The target is a DNA-binding transcriptional regulator from Coprobacillaceae with an XRE-family helix-turn-helix domain, and the sequence here may be just one domain of the protein. The binder is a 122-residue nanobody, numbered sequentially along its chain rather than by an antibody scheme.

Target: MYNNFNLRIGQYLKNARKKNGLTQEELGKMIGKSKAWYVDIERGKNNLYFSDAKSLCEALNIDINELAKYAGGNDFHPKK

Starting nanobody: QVQLQESGGGLVQAGGSLRLSCAASGRTDSIIRNGWFRQAPGKEREFVAAVTVDTGKTYNADSVKGRFTISRDNAKNTVSLQMNSLKPEDTAVYYCAAIVRPRGSSEYIRYWGQGTQVTVSS

Predicted complex (target, then binder):
Amino acid sequence: MYNNFNLRIGQYLKNARKKNGLTQEELGKMIGKSKAWYVDIERGKNNLYFSDAKSLCEALNIDINELAKYAGGNDFHPKK
Amino acid sequence: QVQLQESGGGLVQAGGSLRLSCAASGRTDSIIRNGWFRQAPGKEREFVAAVTVDTGKTYNADSVKGRFTISRDNAKNTVSLQMNSLKPEDTAVYYCAAIVRPRGSSEYIRYWGQGTQVTVSS
């Protein structure tokens, strides 16, 4: 289901993935998921289980707390 | 300014084993993750395995899970891929990768080795 929280999660992950030089397929496979599953996460189509969020943040070397803050709209400067 | 050099590729019969090594040089203290990728003729490069330097946590693609093991020697700045139970489908050029966070930067940089050929005959 689309909502602003899921859309923000997808954007944050997309930016982190690109900075890591990873394709959507590579990142999905790194955490045991399909390309299609990960594409849907980046598009904000599906809720992200906390365990999957943890796996993605570990794979991308990003802080899950910062992802959650961005998704909630608490940060005026997303590049921070 | 990380340079990566793979070694250990070659020809092996199906069911056999091979160990790949990747030596890192340059500003290696900024490496946060190492990985192995492979590219078969006519196919796109695909993820094989990765290890996070700080935690030691490893990741494997489903196609190699249980057969390949990535490991890192932090003292020597080397990454290895132990490949067991090799199949003809594993034939590819294998690339070492390093993800680096330069000191004082919030950005990550991905470096690649030149690749080493692995050929698995039936």

The site on the target centers on a helix end at Lys19 and Asn20, the loop at Gly21 and Leu22, and a helical face carrying Glu26, Lys29 and Met30. Beside these lie Glu58 and Ala59, on another helix, and Asn61 in the loop after it. All the structures and changes in binding described here come from computation, with no measurement to confirm them.

Each mutant is built on the current lead, meaning the best design so far, and compared with it.

## Mutant 1: Y108H

The nanobody's Tyr108, in CDR3, only grazes the target's Lys19 and Asn20. Swapping it for histidine gives a predicted gain, and this mutant becomes the current lead.

His108 hydrogen bonds to the backbone of Lys19 and rests against Lys19, Asn20 and Gly21. Helix ends tend to expose backbone carbonyls, and the smaller ring probably sits close enough to use one.

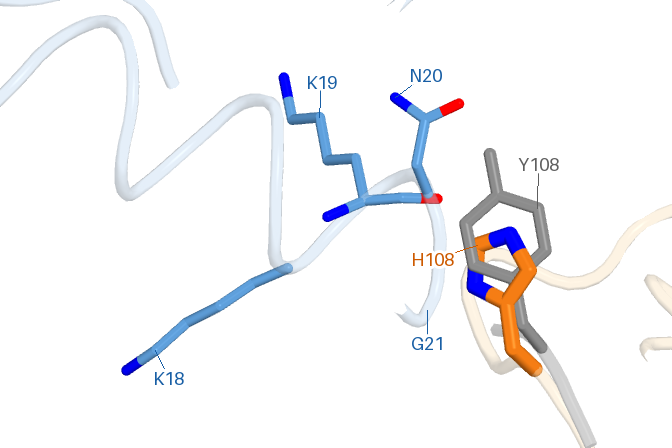
Y108H beside the target's Lys18 to Gly21 (blue), with the old side chain (gray) laid onto the pose of the new one (orange). Here and below, any dashes link polar atoms that lie close in one sampled model; the discussion ignores those that don't recur across predictions.

## Mutant 2: D54Y

Asp54 in CDR2 makes marginal contact with the target's Asn61. Tyrosine here is computed to be unfavorable, so the aspartate stays.

The mutant cannot be placed reliably on the target, which leaves no new contacts to inspect. A short polar group may suit the neighborhood of Asn61 better than a bulky ring does.

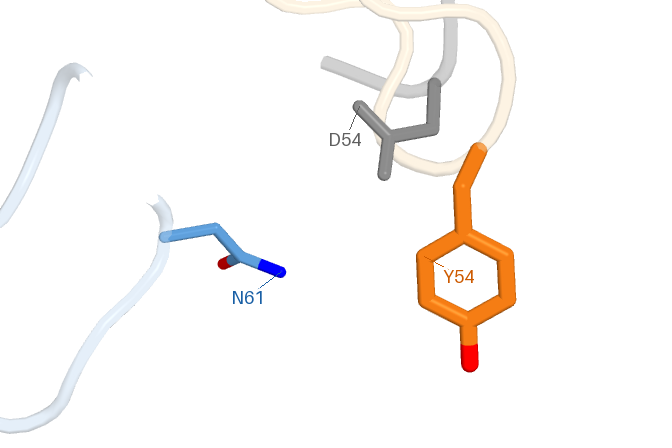
D54Y near the target's Asn61.

## Mutant 3: R101K

Arg101 in CDR3 just brushes the target's Lys19. With lysine in its place, predicted affinity is essentially unchanged, and the swap is not kept.

Lys101 has no consistent contact with the target. Trading one long cation for another probably matters little when the original contributes so little in this pose.

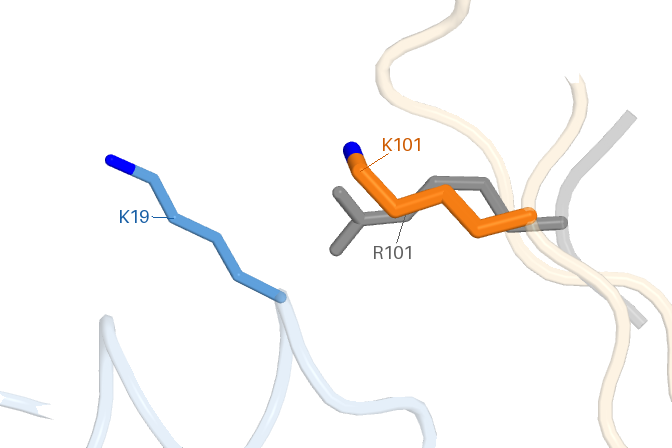
R101K near the target's Lys19.

## Mutant 4: Y59I+H108Q

The nanobody's Tyr59, in CDR2, lies against the target's Met30 and Ala59, while His108 holds the backbone of Lys19 and touches Lys19 through Gly21. The double mutant scores far below the current lead and is dropped.

No dependable binding pose emerges. Isoleucine is hydrophobic but lacks tyrosine's reach and flat face, and glutamine is more flexible than histidine. Either could be responsible, since neither is tested alone.

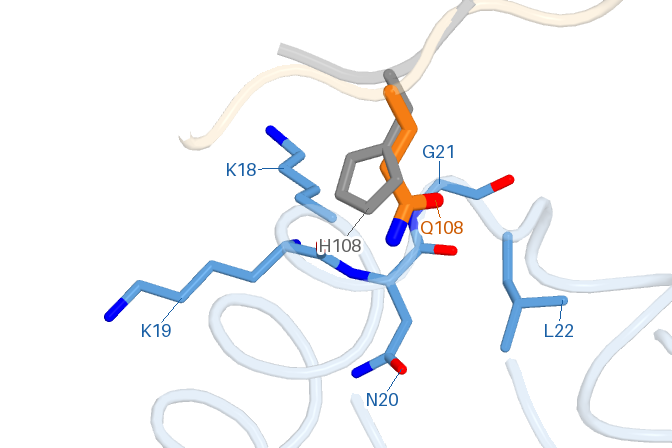
H108Q laid onto the earlier design's pose, with the target's Lys18 to Leu22.

## Mutant 5: R33V+H108S

In the current lead, Arg33 of CDR1 hydrogen bonds to the backbone of the target's Asn20 and Gly21 and leans on Leu22. His108 works on the same turn, around Lys19. Predicted affinity falls sharply when both are swapped, and the lead stands.

The modelled complex is too uncertain to read. Valine has no side-chain hydrogen bond donor and serine is very short, so the turn plausibly loses two partners at once, though their shares cannot be separated.

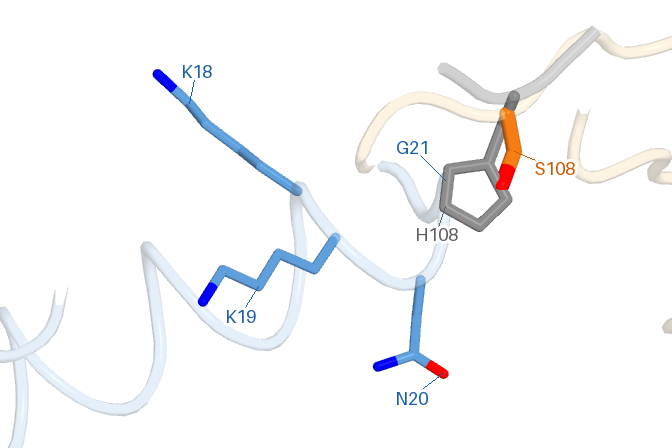
H108S laid onto the earlier design's pose, with the target's Lys18 to Gly21.

## Mutant 6: K57R

Lys57 in CDR2 now sits at the edge of contact with the target's Glu58. The arginine mutant scores about level with the current lead and does not replace it.

Arg57 is just as loosely engaged with Glu58. Opposite charges look tempting, but neither residue forms a salt bridge here, which likely explains the flat result.

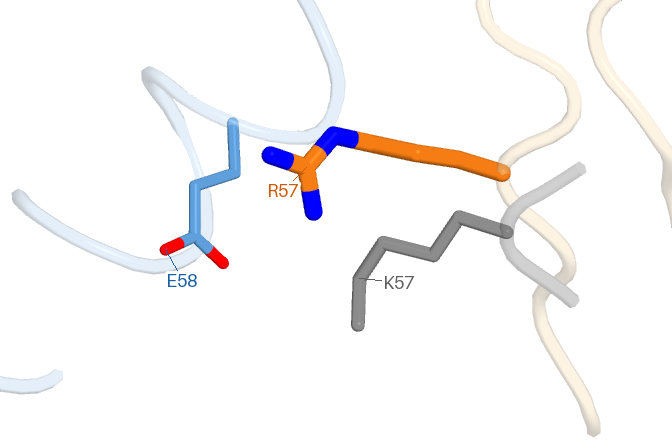
K57R near the target's Glu58.

## Mutant 7: R110A

Arg110 in CDR3 forms a salt bridge with the target's Glu26 and a hydrogen bond to the backbone of Gly21. Cutting it back to alanine brings a large predicted loss, so arginine is retained.

The mutant has no trustworthy docking position. A methyl group can make neither interaction, which suggests that this arginine helps fix the nanobody's orientation.

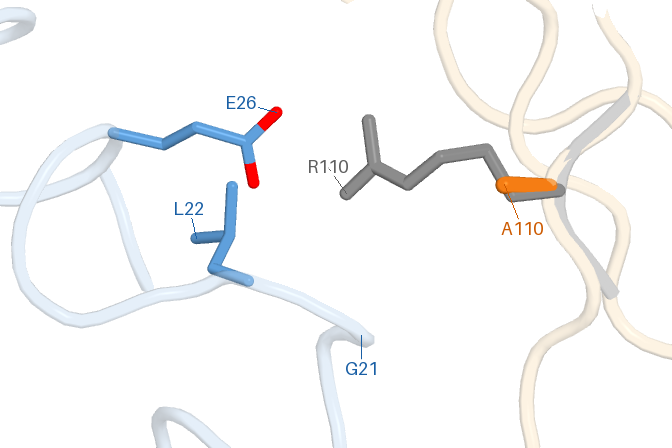
R110A laid onto the earlier design's pose, with the target's Gly21, Leu22 and Glu26.

## Mutant 8: Y59G+R101K

This pair changes Tyr59, which covers the target's Met30 and Ala59, and Arg101, which skims Lys19. The predicted effect is strongly negative, and neither swap is carried forward.

No pose is well supported. Because R101K alone is neutral, Y59G is the likely cause. Glycine would uncover a nonpolar patch and could also loosen the nanobody's backbone.

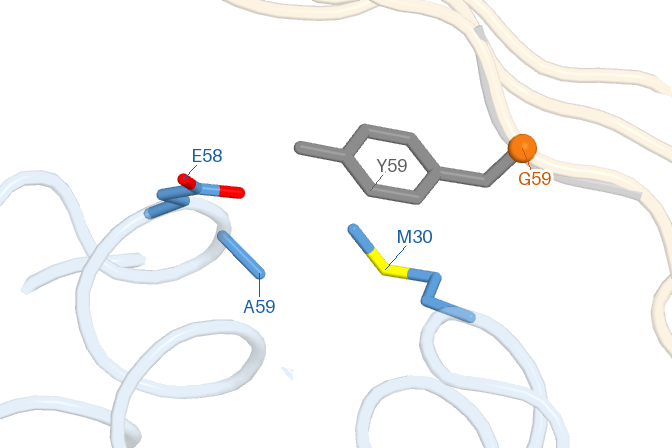
Y59G laid onto the earlier design's pose, with the target's Met30, Glu58 and Ala59.

## Mutant 9: R110Y

Tyrosine takes the place of Arg110, the link between the target's Gly21 and Glu26. The swap is computed to be highly unfavorable, and the lead is unchanged.

The prediction does not settle on a bound arrangement. Tyrosine is large and can donate a hydrogen bond, but that apparently cannot substitute for a positive charge next to Glu26.

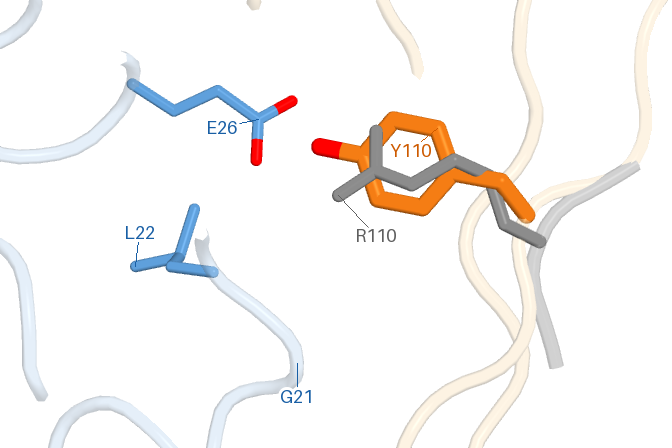
R110Y laid onto the earlier design's pose, with the target's Gly21, Leu22 and Glu26.

## Mutant 10: E107S

Glu107 in CDR3 has no persistent contact with the target. The serine mutant scores below the current lead and is set aside.

Its placement is uncertain, and the contacts do not explain the loss. The glutamate might influence the shape of CDR3 or the charge balance, but that is speculation.

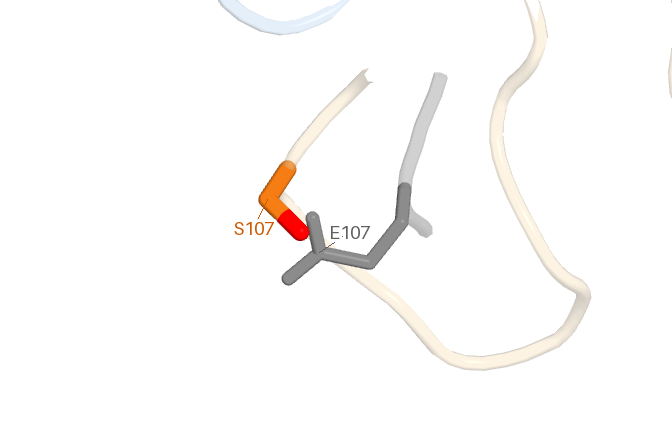
E107S, with no target residue close enough to be drawn.

## Mutant 11: R110K

Here lysine replaces Arg110, which pairs with the target's Glu26 and the backbone of Gly21. Predicted affinity falls, though less steeply than with alanine or tyrosine, and arginine stays.

Again the pose is unreliable. Keeping the charge may soften the loss, but lysine's single amino group is probably less able than arginine's broad guanidinium to serve two partners.

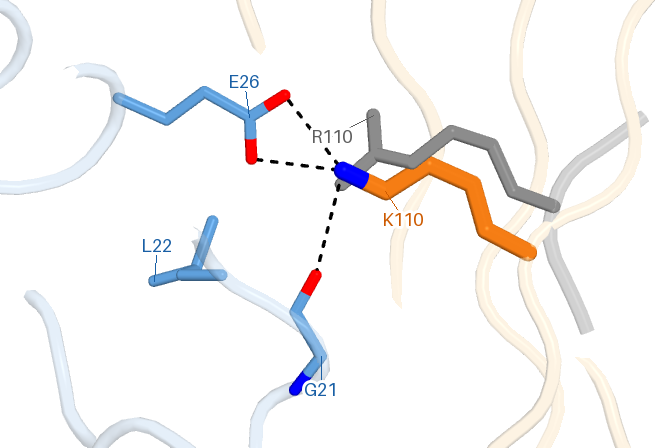
R110K with the target's Gly21, Leu22 and Glu26.

## Mutant 12: R110P

Proline goes in for Arg110 and its contacts with the target's Gly21 and Glu26. The result is a large predicted loss, and the mutant is discarded.

No convincing complex is modelled. Proline offers neither charge nor a donor, and its ring may also distort the base of CDR3.

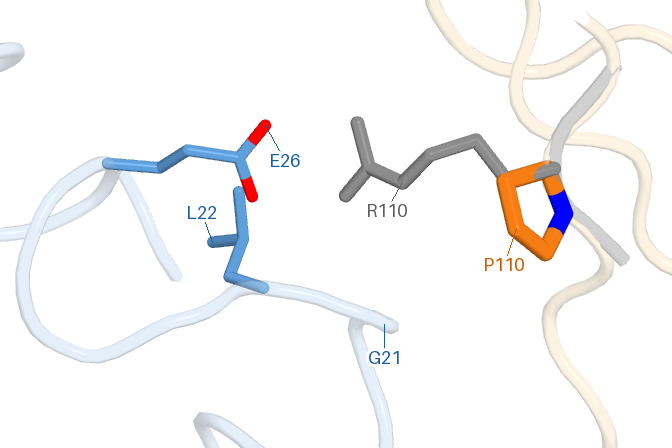
R110P laid onto the earlier design's pose, with the target's Gly21, Leu22 and Glu26.

## Mutant 13: R33H

Arg33, which bonds to the backbone of the target's Asn20 and Gly21 and touches Leu22, becomes histidine. Predicted affinity rises sharply, making this the current lead, with both His33 and His108.

His33 hydrogen bonds to Asn20 and nestles against Asn20 and Leu22. Elsewhere on the nanobody, Ile32 now meets the target's Asn20, Ala50 meets Met30, and Thr52 hydrogen bonds to the backbone of Ala59, while His108 loses touch with Asn20. The compact ring probably lets CDR1 and CDR2 settle closer while preserving a polar contact, so the benefit spreads beyond the swapped residue.

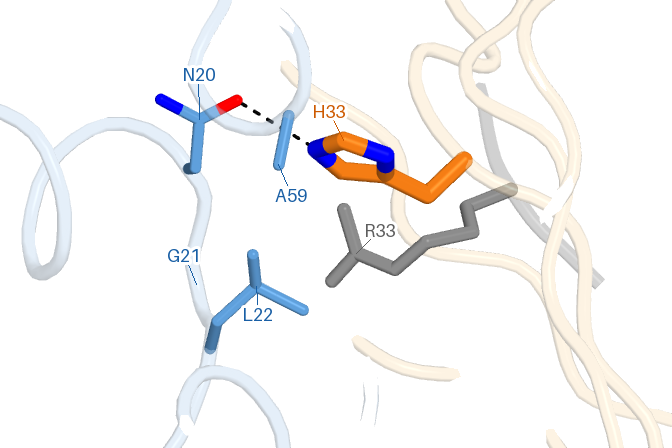
R33H with the target's Asn20, Gly21, Leu22 and Ala59.

## Mutant 14: R110Y with His33

In the new lead, Arg110 still connects the target's Gly21 backbone and Glu26. Tyrosine, tried in this background, scores far below the lead and is not adopted.

The mutant lacks a credible pose. The added contacts around CDR1 and CDR2 seem unable to compensate for losing the arginine.

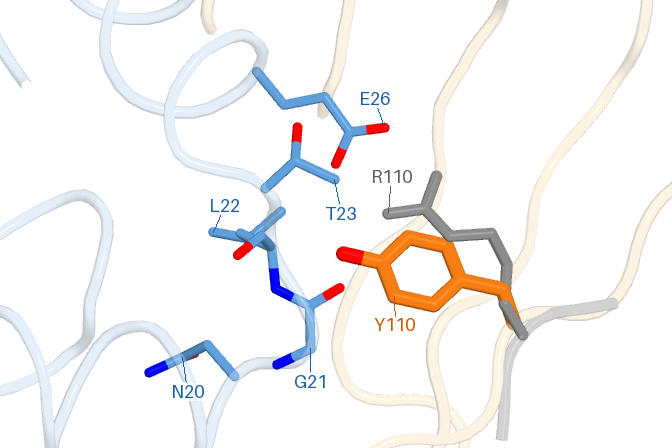
R110Y laid onto the earlier design's pose, with the target's Asn20 to Thr23 and Glu26.

## Mutant 15: R110K with His33

Lysine is also revisited in place of Arg110, the partner of the target's Gly21 and Glu26. The predicted effect is strongly negative, and the lead holds.

This time the contacts are readable. Lys110 keeps the salt bridge to Glu26 but misses the Gly21 hydrogen bond, and the nanobody's Thr52 loses its bond to the target's Ala59 backbone. Charge alone appears insufficient: arginine's two-point hold may set the alignment on which CDR2 depends.

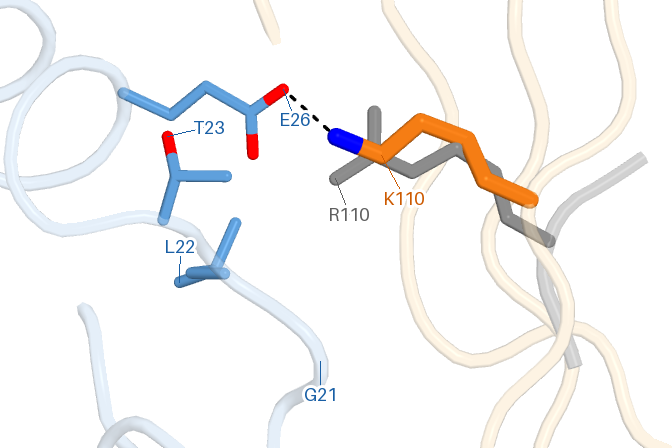
R110K with the target's Gly21, Leu22, Thr23 and Glu26.

## Mutant 16: H33W+R110Y

His33 engages the target's Asn20 and Leu22, and Arg110 engages Gly21 and Glu26. Replacing both with large aromatics is computed to be very unfavorable, so both are kept as they are.

There is no reliable structure to interpret. Tryptophan might crowd the turn, but R110Y already causes a large predicted loss alone, so this mutant says little about position 33.

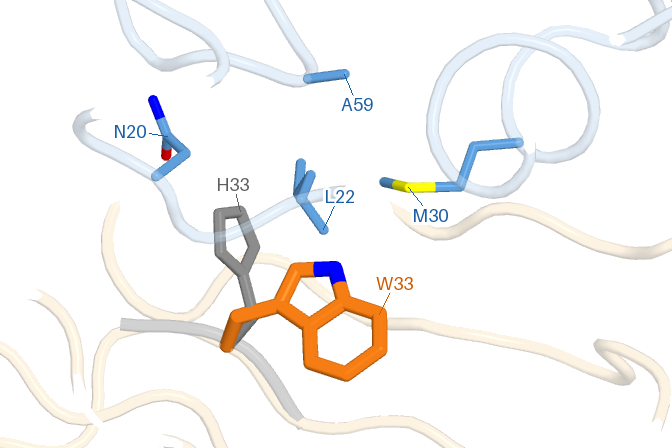
H33W laid onto the earlier design's pose, with the target's Asn20, Leu22, Met30 and Ala59.

## Mutant 17: R110Q

Glutamine is substituted for Arg110, which spans the target's Gly21 and Glu26. Predicted affinity drops a long way, and the swap is rejected.

The binding mode is left unresolved. Glutamine can donate hydrogen bonds, but it is shorter and neutral, so it presumably cannot tie the two sites together.

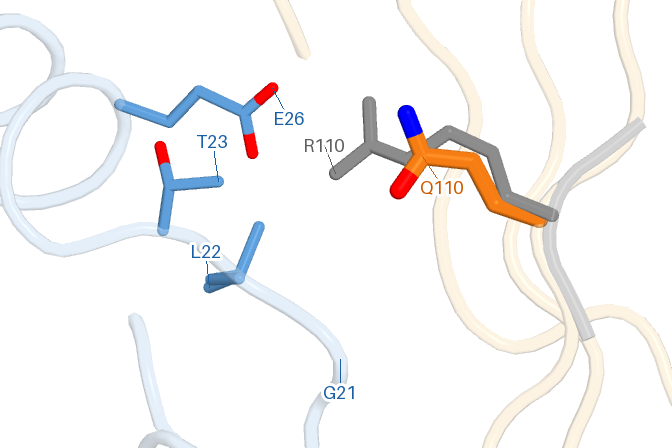
R110Q laid onto the earlier design's pose, with the target's Gly21, Leu22, Thr23 and Glu26.

## Mutant 18: K57S+H108T

Lys57 is only loosely in touch with the target's Glu58, and His108 by now rests only on Gly21. Together the swaps give a predicted gain, and this mutant becomes the current lead.

Ser57 still only grazes Glu58, and Thr108 keeps the Gly21 contact. The new interactions come from neighbors in CDR2: Thr52 presses against the target's Ala59, and Thr55 contacts Glu58 and hydrogen bonds to its backbone. Smaller side chains may allow a closer approach, but neither swap can be credited alone.

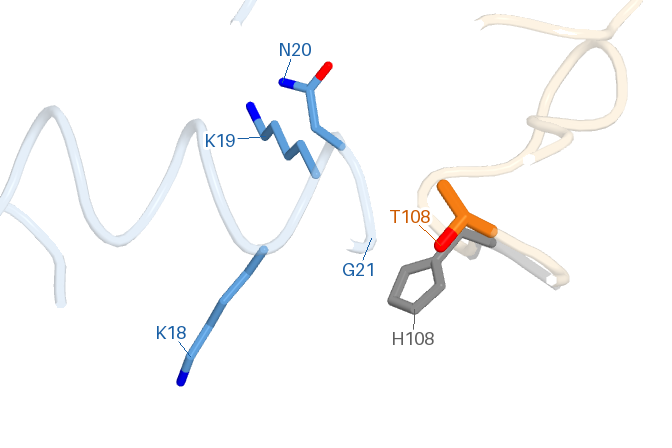
H108T with the target's Lys18 to Gly21.

## The final design

Mutant 18 is the best overall. It differs from the start by R33H+K57S+Y108T, scores far above it, and has a confidently predicted interface.

Final nanobody: QVQLQESGGGLVQAGGSLRLSCAASGRTDSIIHNGWFRQAPGKEREFVAAVTVDTGSTYNADSVKGRFTISRDNAKNTVSLQMNSLKPEDTAVYYCAAIVRPRGSSETIRYWGQGTQVTVSS

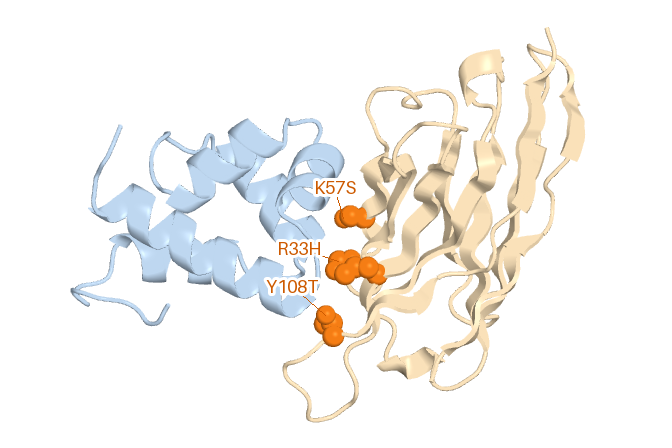
The final complex, with the target pale blue, the nanobody pale orange, and the side chains that differ from the start as orange spheres.

## What this target wants

Above all, the predictions favor arginine at nanobody position 110, reaching both the target's Glu26 and the backbone of Gly21. Every replacement tried is a predicted loss, including lysine. At position 33 they favor histidine, a compact ring that bonds to Asn20 and covers Leu22. The nanobody's Ile32, Ile99, Arg101 and Thr108 complete the modelled grip on this turn.

The target's Met30 is modelled under a nonpolar cover of Phe47, Ala50 and Tyr59, with the nanobody's Phe37 nearby against Glu26. Keeping Tyr59 looks prudent, although it is only ever changed in double mutants. The target's Glu58, Ala59 and Asn61 appear to suit short polar side chains, with Thr52, Asp54 and Thr55 supplying hydrogen bonds. Serine at 57 and threonine at 108 are favored as a pair.

The predictions argue against tyrosine at 54, serine at 107 despite that position's lack of contacts, and any change that gives up either of Arg110's two interactions.